# Redesigning a minibinder against the RelE toxin

RelE is a bacterial toxin that cuts messenger RNA on the ribosome. This page follows a 91-residue minibinder through a series of swaps, each made on the best design so far, called the current lead.

Target, RelE: MPFDLAFHPQALREWQKLSVGIREQFKKKLAERLIEPRIPASKLRGSTNRYKIKLRAAGFRLIYEVRDQQVLVLVLAVGKRERNAA

Binder, starting design: DDLDLDGLPLLTDRAKEKVREVVRPYLRSLGIDPREARVTVVKENDEGALLEVRWRDRLIYLRVYYLNPNFIMGIMASFDGRNFEAIKPPQ

Predicted structure:
Amino acid sequence: MPFDLAFHPQALREWQKLSVGIREQFKKKLAERLIEPRIPASKLRGSTNRYKIKLRAAGFRLIYEVRDQQVLVLVLAVGKRERNAA
Amino acid sequence: DDLDLDGLPLLTDRAKEKVREVVRPYLRSLGIDPREARVTVVKENDEGALLEVRWRDRLIYLRVYYLNPNFIMGIMASFDGRNFEAIKPPQ
Repeated sequence: MPFDLAFHPQALREWQKLSVGIREQFKKKLAERLIEPRIPASKLRGSTNRYKIKLRAAGFRLIYEVRDQQVLVLVLAVGKRERNAA
Repeated sequence: DDLDLDGLPLLTDRAKEKVREVVRPYLRSLGIDPREARVTVVKENDEGALLEVRWRDRLIYLRVYYLNPNFIMGIMASFDGRNFEAIKPPQ
């Protein structure tokens, strides 16, 4: 079964600021990630359970945390990638 | 039983139950009995829904955000229909 999904309140506010096209791209990628969310190439450096989804051409990223005990993907942040951020 | 969501045909029963799981503790924190609250769907599309929850003389607006028919992303609540704040996700 896929993982459950929730957004941290701040991430949901950030989501509201995205264009429709950006939201559609993230929705597709999130739905795929809920099946198997621990993708090694997407893991944030220095974290145990945090991962990213990037929309490379648009310069956006979404950060989520995997909580195995709750079988949950929790979205922590989404927005424009900063120029000095990974 | 509680929180009648039959007015949200774009959600599966699984997703409707997630809506109830988020909304019940929120209503209880406000002193509202979820079994007595009446839900009215104001609007629904593929991105989400706007609900009115009425209990006695109280009215709460809920915006439910959809990922797809099986998953919600979160719920925002408002007392005035204009200023919305996110409801904490379930623990």

The structures and binding effects described here were all predicted by computation, not measured, and whether any of these designs really binds is unknown.

The site on RelE combined a strand (Asp4 to Phe7), the loop residues Pro2 and Phe3 before it, and helical residues between Pro9 and Leu34. It had a greasy part, with Leu5, Phe7, Leu12, Trp15, Leu30, Ala31 and Leu34. Around that lay charged residues: Asp4 and Glu24 were acidic, while Arg13, Arg23 and Lys27 were basic. The binder faced this surface with its first helix, its third and fourth strands, and several loops. Numbering runs along each chain as shown above.

## Step 1: E85I

This step swapped Glu85, in a loop near the binder's C-terminal end, for isoleucine. Once the E85I variant was adopted, the binder was predicted to bind the target far more loosely. In the starting design, Glu85 formed a salt bridge with the target's Arg13. Isoleucine carries no charge and could not replace that pairing, which probably contributed to the loss; the model no longer placed the binder reliably. The starting design remained the current lead.

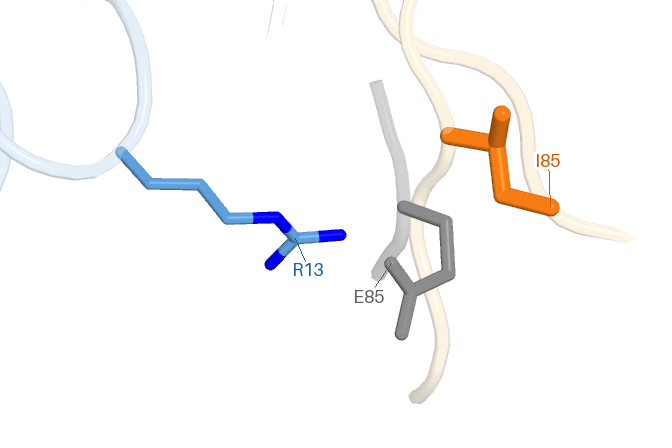
E85I in close-up, with the old side chain in gray, the new one in orange and the target's Arg13 in blue. Throughout, dashed lines are the polar contacts of just the one model drawn; some don't hold up in repeat predictions, and the text doesn't count them.

## Step 2: K88P

Here Lys88, in the same C-terminal loop of the binder, became proline. The way I see it, K88P was a gain for binding, as far as the prediction goes. Neither lysine nor proline held a steady contact with the target, so position 88 itself does not explain the result. Elsewhere, the binder's Glu47 added a salt bridge to the target's Lys27 while keeping the one to Arg23. That extra pairing of opposite charges may account for part of the gain. K88P was carried forward as the current lead.

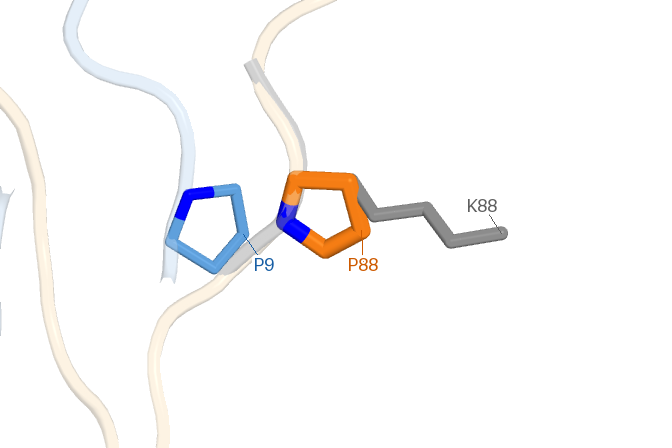
K88P in close-up, with the target's Pro9.

## Step 3: M76D

The swap at this step put aspartate in place of Met76, on the binder's fourth strand. For this binder, M76D was predicted to hinder binding. Met76 had rested against the target's Leu12 and Gln16. Aspartate formed a hydrogen bond to Gln16 but gave up the contact with Leu12, and the salt bridge between the binder's Glu47 and the target's Lys27 disappeared as well. A likely reason is that a small charged group is a poor partner for leucine. The current lead did not change.

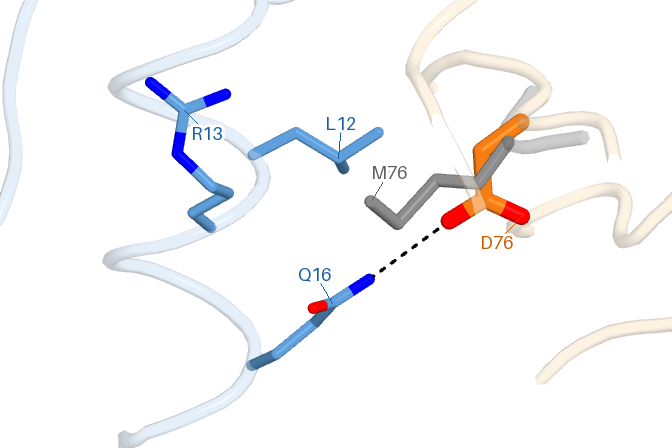
M76D in close-up, with the target's Leu12, Arg13 and Gln16.

## Step 4: L67M, I75F and P89I

Three swaps came together: L67M on the binder's third strand, I75F on its fourth, and P89I in the C-terminal loop. The combination was likely a setback, and a large one by prediction. Leu67 had sat against the target's Leu5, Lys27, Leu30 and Ala31; methionine kept all of these except Leu30. Residue 75 only grazed Leu12 before and after, and residue 89 stayed against Ala6. These small changes do not explain so large a drop, and no single swap can be blamed. The current lead stood.

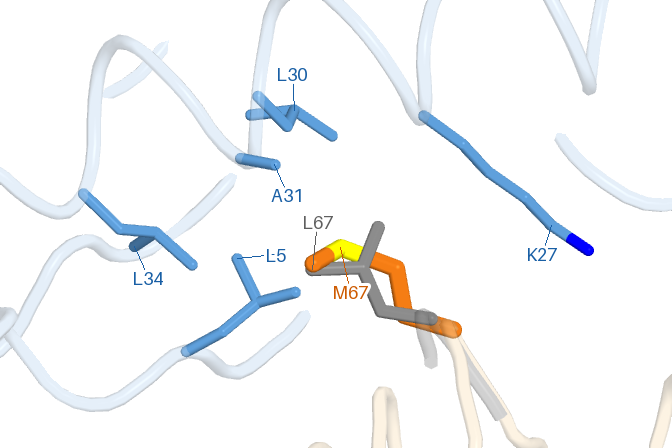
L67M in close-up, with the target's Leu5, Lys27, Leu30, Ala31 and Leu34.

## Step 5: K18Y

Lys18, on the binder's first helix, was replaced by tyrosine. Once the K18Y variant was adopted, the binder was predicted to bind the target much more loosely. Lys18 had formed a salt bridge with the target's Asp4. Tyrosine is larger and aromatic but has no positive charge to offer that acid, which is the likeliest reason for the drop. The model could not settle on a dependable placement for the variant. The current lead was kept.

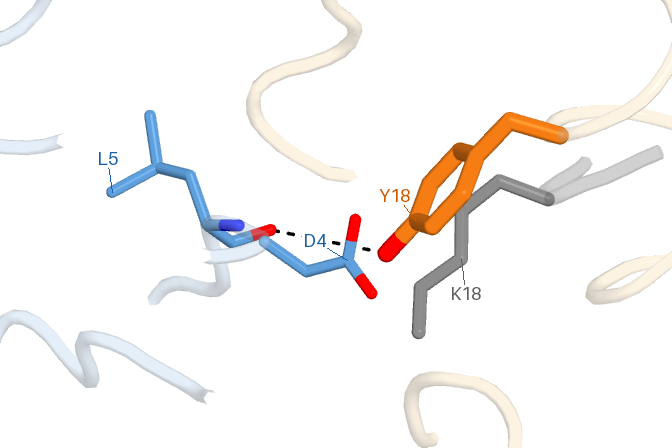
K18Y in close-up, with the target's Asp4 and Leu5.

## Step 6: R14Q, L67R and I72Y

This step combined R14Q on the binder's first helix, L67R on its third strand and I72Y on its fourth. The way I see it, the trio was a heavy loss for binding, again as a prediction. In the current lead, Arg14 paired with the target's Asp4, Leu67 sat among Leu5, Lys27, Leu30 and Ala31, and Ile72 just brushed Leu5. No trustworthy arrangement was modelled afterward. L67R put a positive charge beside Lys27 and greasy neighbors, a plausible problem, but the three effects cannot be separated. The current lead remained in place.

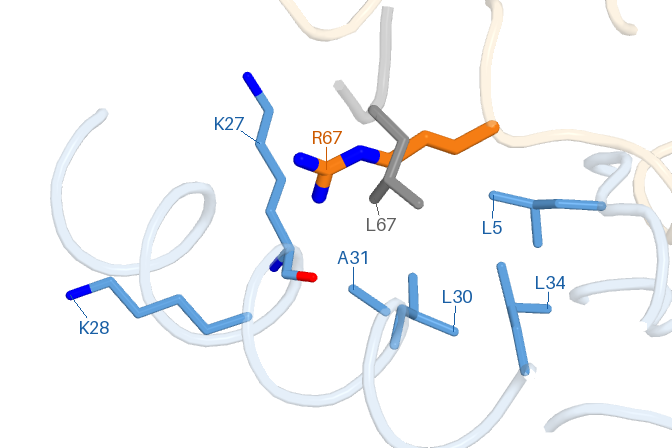
L67R in close-up, laid onto the earlier design's pose, with the target's Leu5, Lys27, Lys28, Leu30, Ala31 and Leu34.

## Step 7: M73I

Met73, on the binder's fourth strand, became isoleucine. For this binder, M73I was predicted to help binding. Both side chains lay against the target's Phe7 and Trp15, so the greasy contact survived, as expected when one nonpolar residue replaces another. The backbone hydrogen bond between residue 73 and Phe7 was lost.

Other contacts shifted too. The binder's Tyr66 gained a backbone hydrogen bond to Lys27, and Ala86 reached Leu12. Tyr65 lost its contact with Leu12 and its hydrogen bond to Gln16, and Leu67 lost Ala31. This mixed exchange does not clearly explain the gain. M73I joined K88P in the current lead.

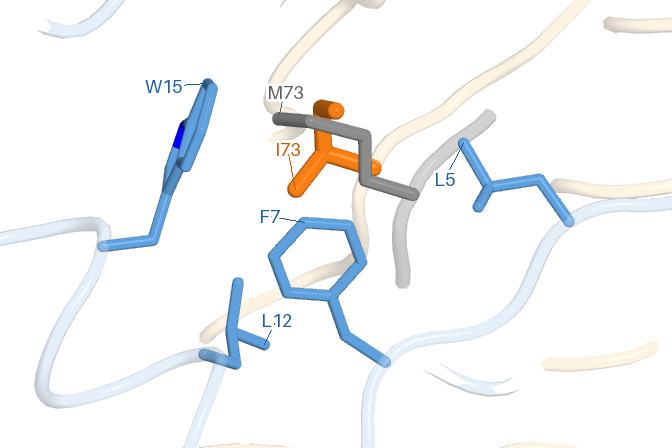
M73I in close-up, with the target's Leu5, Phe7, Leu12 and Trp15.

## Step 8: R14P, I72Q and E85P

Three more swaps were made at once: R14P on the binder's first helix, I72Q on its fourth strand and E85P in its C-terminal loop. Together they were likely a setback, with a large predicted loss. In the current lead, Arg14 and Ile72 made only slight contact with the target's Asp4 and Leu5, and Glu85 had no steady partner. Lost contacts therefore say little about the size of the drop. Proline tends to disturb a helix, so R14P may have contributed, but nothing here isolates it. The modelled placement became unreliable, and the current lead was unchanged.

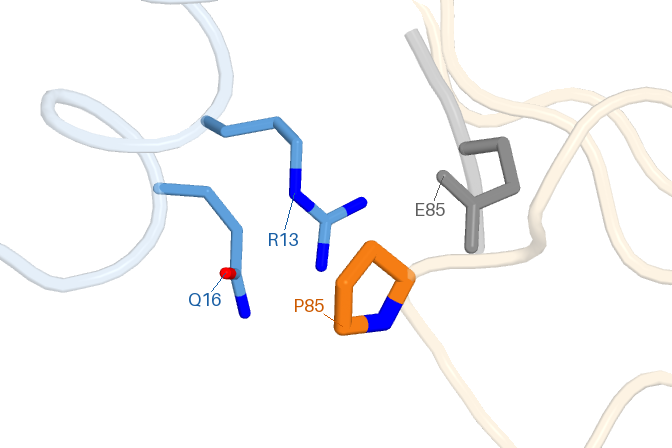
E85P in close-up, laid onto the earlier design's pose, with the target's Arg13 and Gln16.

## Step 9: I75A

At this step, Ile75 on the binder's fourth strand was cut back to alanine. Once the I75A variant was adopted, the binder was predicted to bind the target about as before. The larger side chain had only skimmed the target's Leu12, and alanine did the same. With so little contact at stake, the loss of size probably mattered little. The swap was not carried forward.

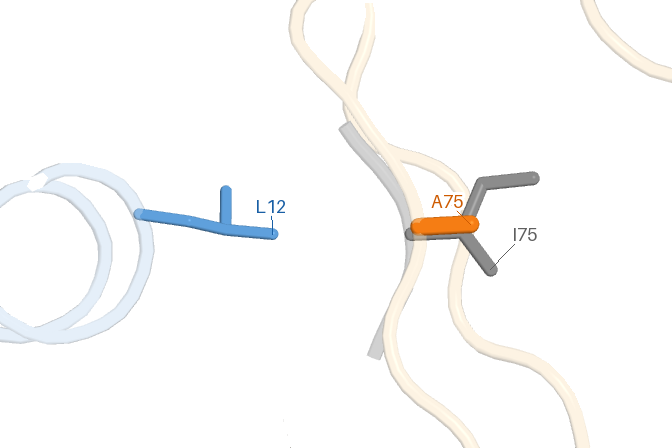
I75A in close-up, with the target's Leu12.

## Step 10: R14K, I73N and M76V

This group joined R14K on the binder's first helix to I73N and M76V on its fourth strand. The way I see it, the set was a severe loss for binding, in prediction. Ile73 had lain against the target's Phe7 and Trp15, and Met76 against Leu12 and Gln16, while Arg14 lightly touched Asp4. The model gave no dependable placement for the triple variant. Polar asparagine suits an aromatic, nonpolar pocket poorly and may have done harm, but the swaps were never separated. R14K even kept the positive charge. The current lead stayed the same.

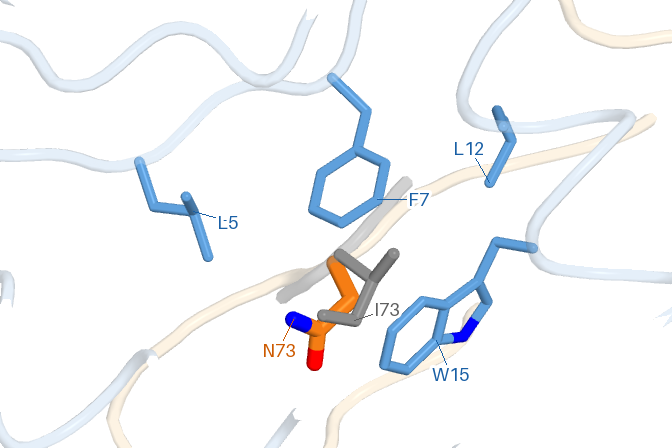
I73N in close-up, laid onto the earlier design's pose, with the target's Leu5, Phe7, Leu12 and Trp15.

## Step 11: D13P, Y61H and A86P

The swaps here were D13P on the binder's first helix, Y61H on its third strand and A86P in its C-terminal loop. For this binder, the combination was predicted to help binding. Residues 13 and 61 had no steady contact with the target before or after. Ala86 had touched the target's Pro9 and Leu12; proline kept both and added Arg13. Its larger nonpolar surface could be part of the reason, though the gain belongs to the group. All three swaps entered the current lead.

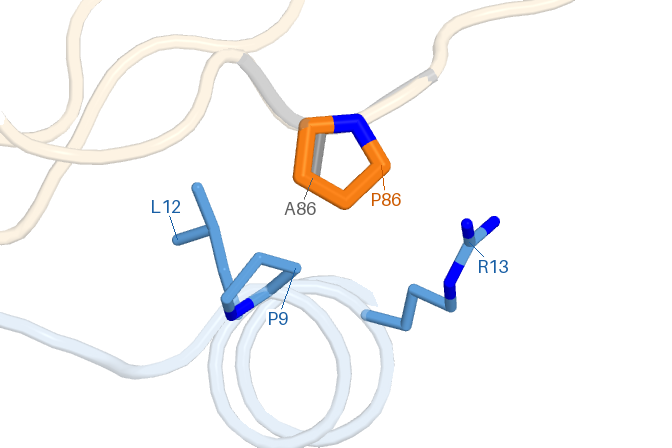
A86P in close-up, with the target's Pro9, Leu12 and Arg13.

## Step 12: K18R

Lys18, on the binder's first helix, was swapped for arginine. K18R was likely a wash, with predicted binding about level with the current lead. Lysine had made only a marginal contact with the target's Asp4, whereas the arginine side chain formed a hydrogen bond to the backbone of Leu5. Both residues are positively charged, which probably explains why the change was tolerated. Lysine stayed in the current lead.

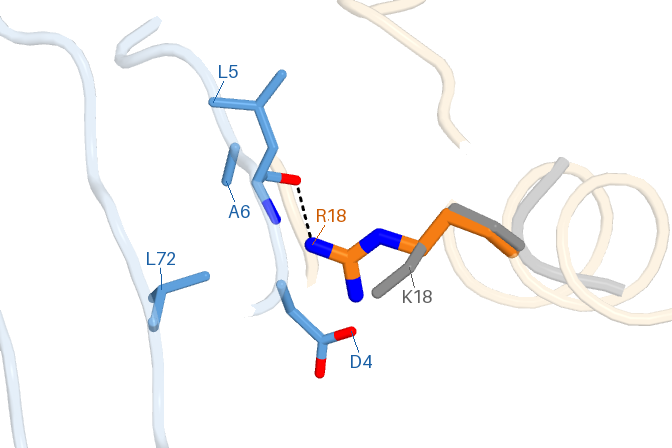
K18R in close-up, with the target's Asp4, Leu5, Ala6 and Leu72.

## Step 13: R82V

Arg82, in a loop after the binder's fourth strand, became valine. Once the R82V variant was adopted, the binder was predicted to bind the target much as before. Neither residue had a steady contact with the target. Removing a charge that had no partner at the interface would be expected to matter little. The current lead kept Arg82.

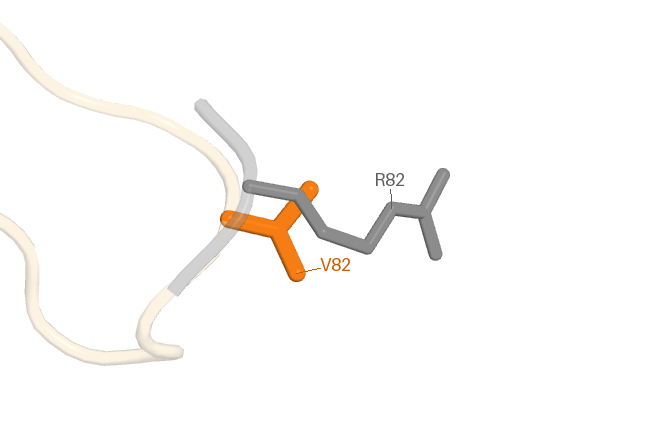
R82V in close-up, with no target residue close enough to be drawn.

## Step 14: E17A

Glu17, on the binder's first helix, was replaced by alanine. The way I see it, E17A was a non-event for predicted binding. Neither side chain held steady contact with the target, so losing the negative charge cost no visible interaction. The current lead kept Glu17.

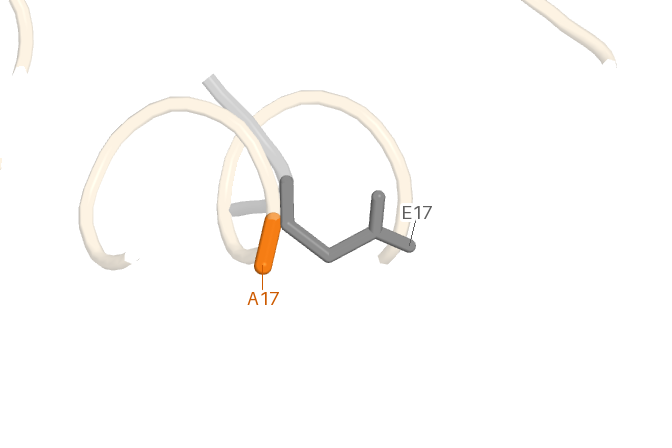
E17A in close-up, with no target residue close enough to be drawn.

## Step 15: E47D

Glu47, in a loop of the binder, was shortened to aspartate. For this binder, E47D was predicted to help binding. Both acids formed salt bridges with the target's Arg23 and Lys27, and both sat near the like-charged Glu24. The binder's Asp46 gained a backbone hydrogen bond to Lys27, and Met76 reached Arg13. Keeping the negative charge fits the preserved salt bridges, and the added contacts may explain the improvement. E47D became part of the current lead.

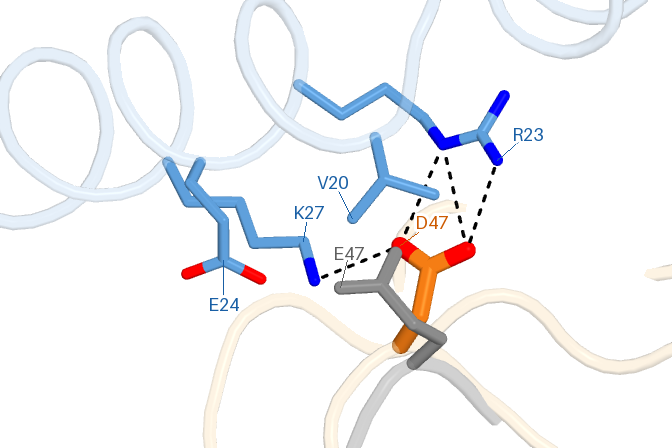
E47D in close-up, with the target's Val20, Arg23, Glu24 and Lys27.

## Step 16: G74M

Gly74, on the binder's fourth strand, was swapped for methionine. G74M was likely a setback, and the predicted loss was large. Glycine had just met the target's Leu12, and the model found no reliable placement once methionine was there. A long side chain where there had been none probably lacked room. The current lead kept its glycine.

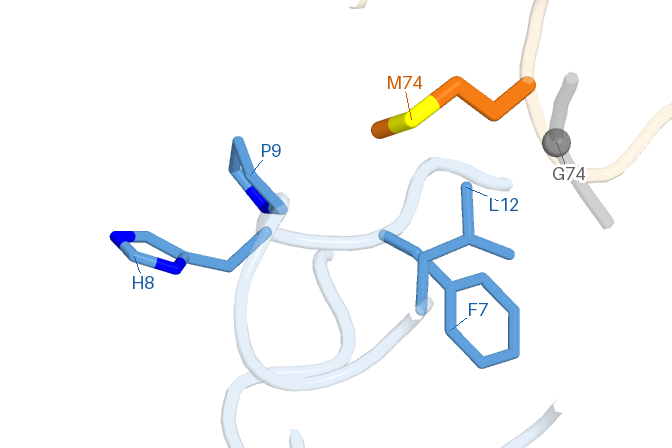
G74M in close-up, with the target's Phe7, His8, Pro9 and Leu12.

## The final design

The best design overall was the lead from step 15, which carried D13P, E47D, Y61H, M73I, A86P and K88P. It was predicted to bind far better than the starting design, with a confidently modelled interface.

Binder, final design: DDLDLDGLPLLTPRAKEKVREVVRPYLRSLGIDPREARVTVVKENDDGALLEVRWRDRLIHLRVYYLNPNFIIGIMASFDGRNFEPIPPPQ

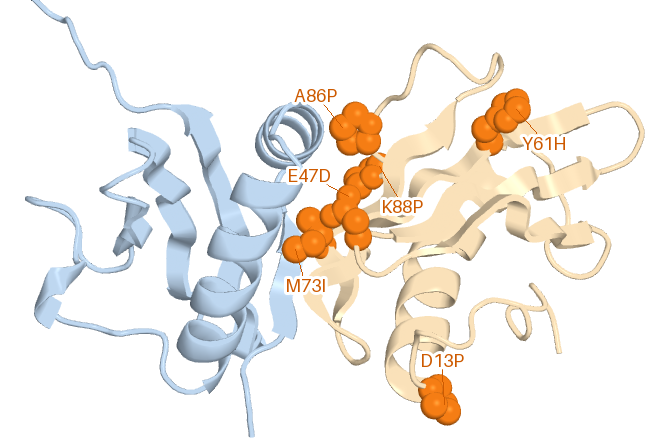
The whole final complex, with the target in pale blue, the binder in pale orange and the side chains that differ from the start as orange spheres.

## What this target wants from a binder

The predictions favor matching RelE's charges. Opposite Asp4, binder position 18 wants a positive side chain: lysine and arginine were about equal, while tyrosine fared far worse. Arg14 also paired with Asp4 in the final model, but it was changed only within groups, so its own need remains open. Opposite Arg23 and Lys27, an acid at position 47 fits, with aspartate preferred to glutamate. Glu85 is best kept, since isoleucine there was costly, although its bridge to Arg13 was not present in every lead.

The greasy surface favors nonpolar side chains. Isoleucine at 73 suits Phe7 and Trp15, and methionine at 76 suits Leu12 better than aspartate does. Leucine at 67 sits well among Leu5, Leu30 and Ala31; its replacements did badly, but only in company. Proline at 86 is promising on the same terms, because it arrived with two other swaps. Proline at 88 helped by itself, for reasons the contacts leave unclear.

The predictions advise against bulk at Gly74 and against losing the charge at 18 or 85. They also caution against placing polar or charged groups in the greasy patch, a lesson clearest at 76 and only suggested at 67 and 73. Positions 17, 75 and 82 tolerated the single swaps tried, so they offer room for change but little leverage on binding.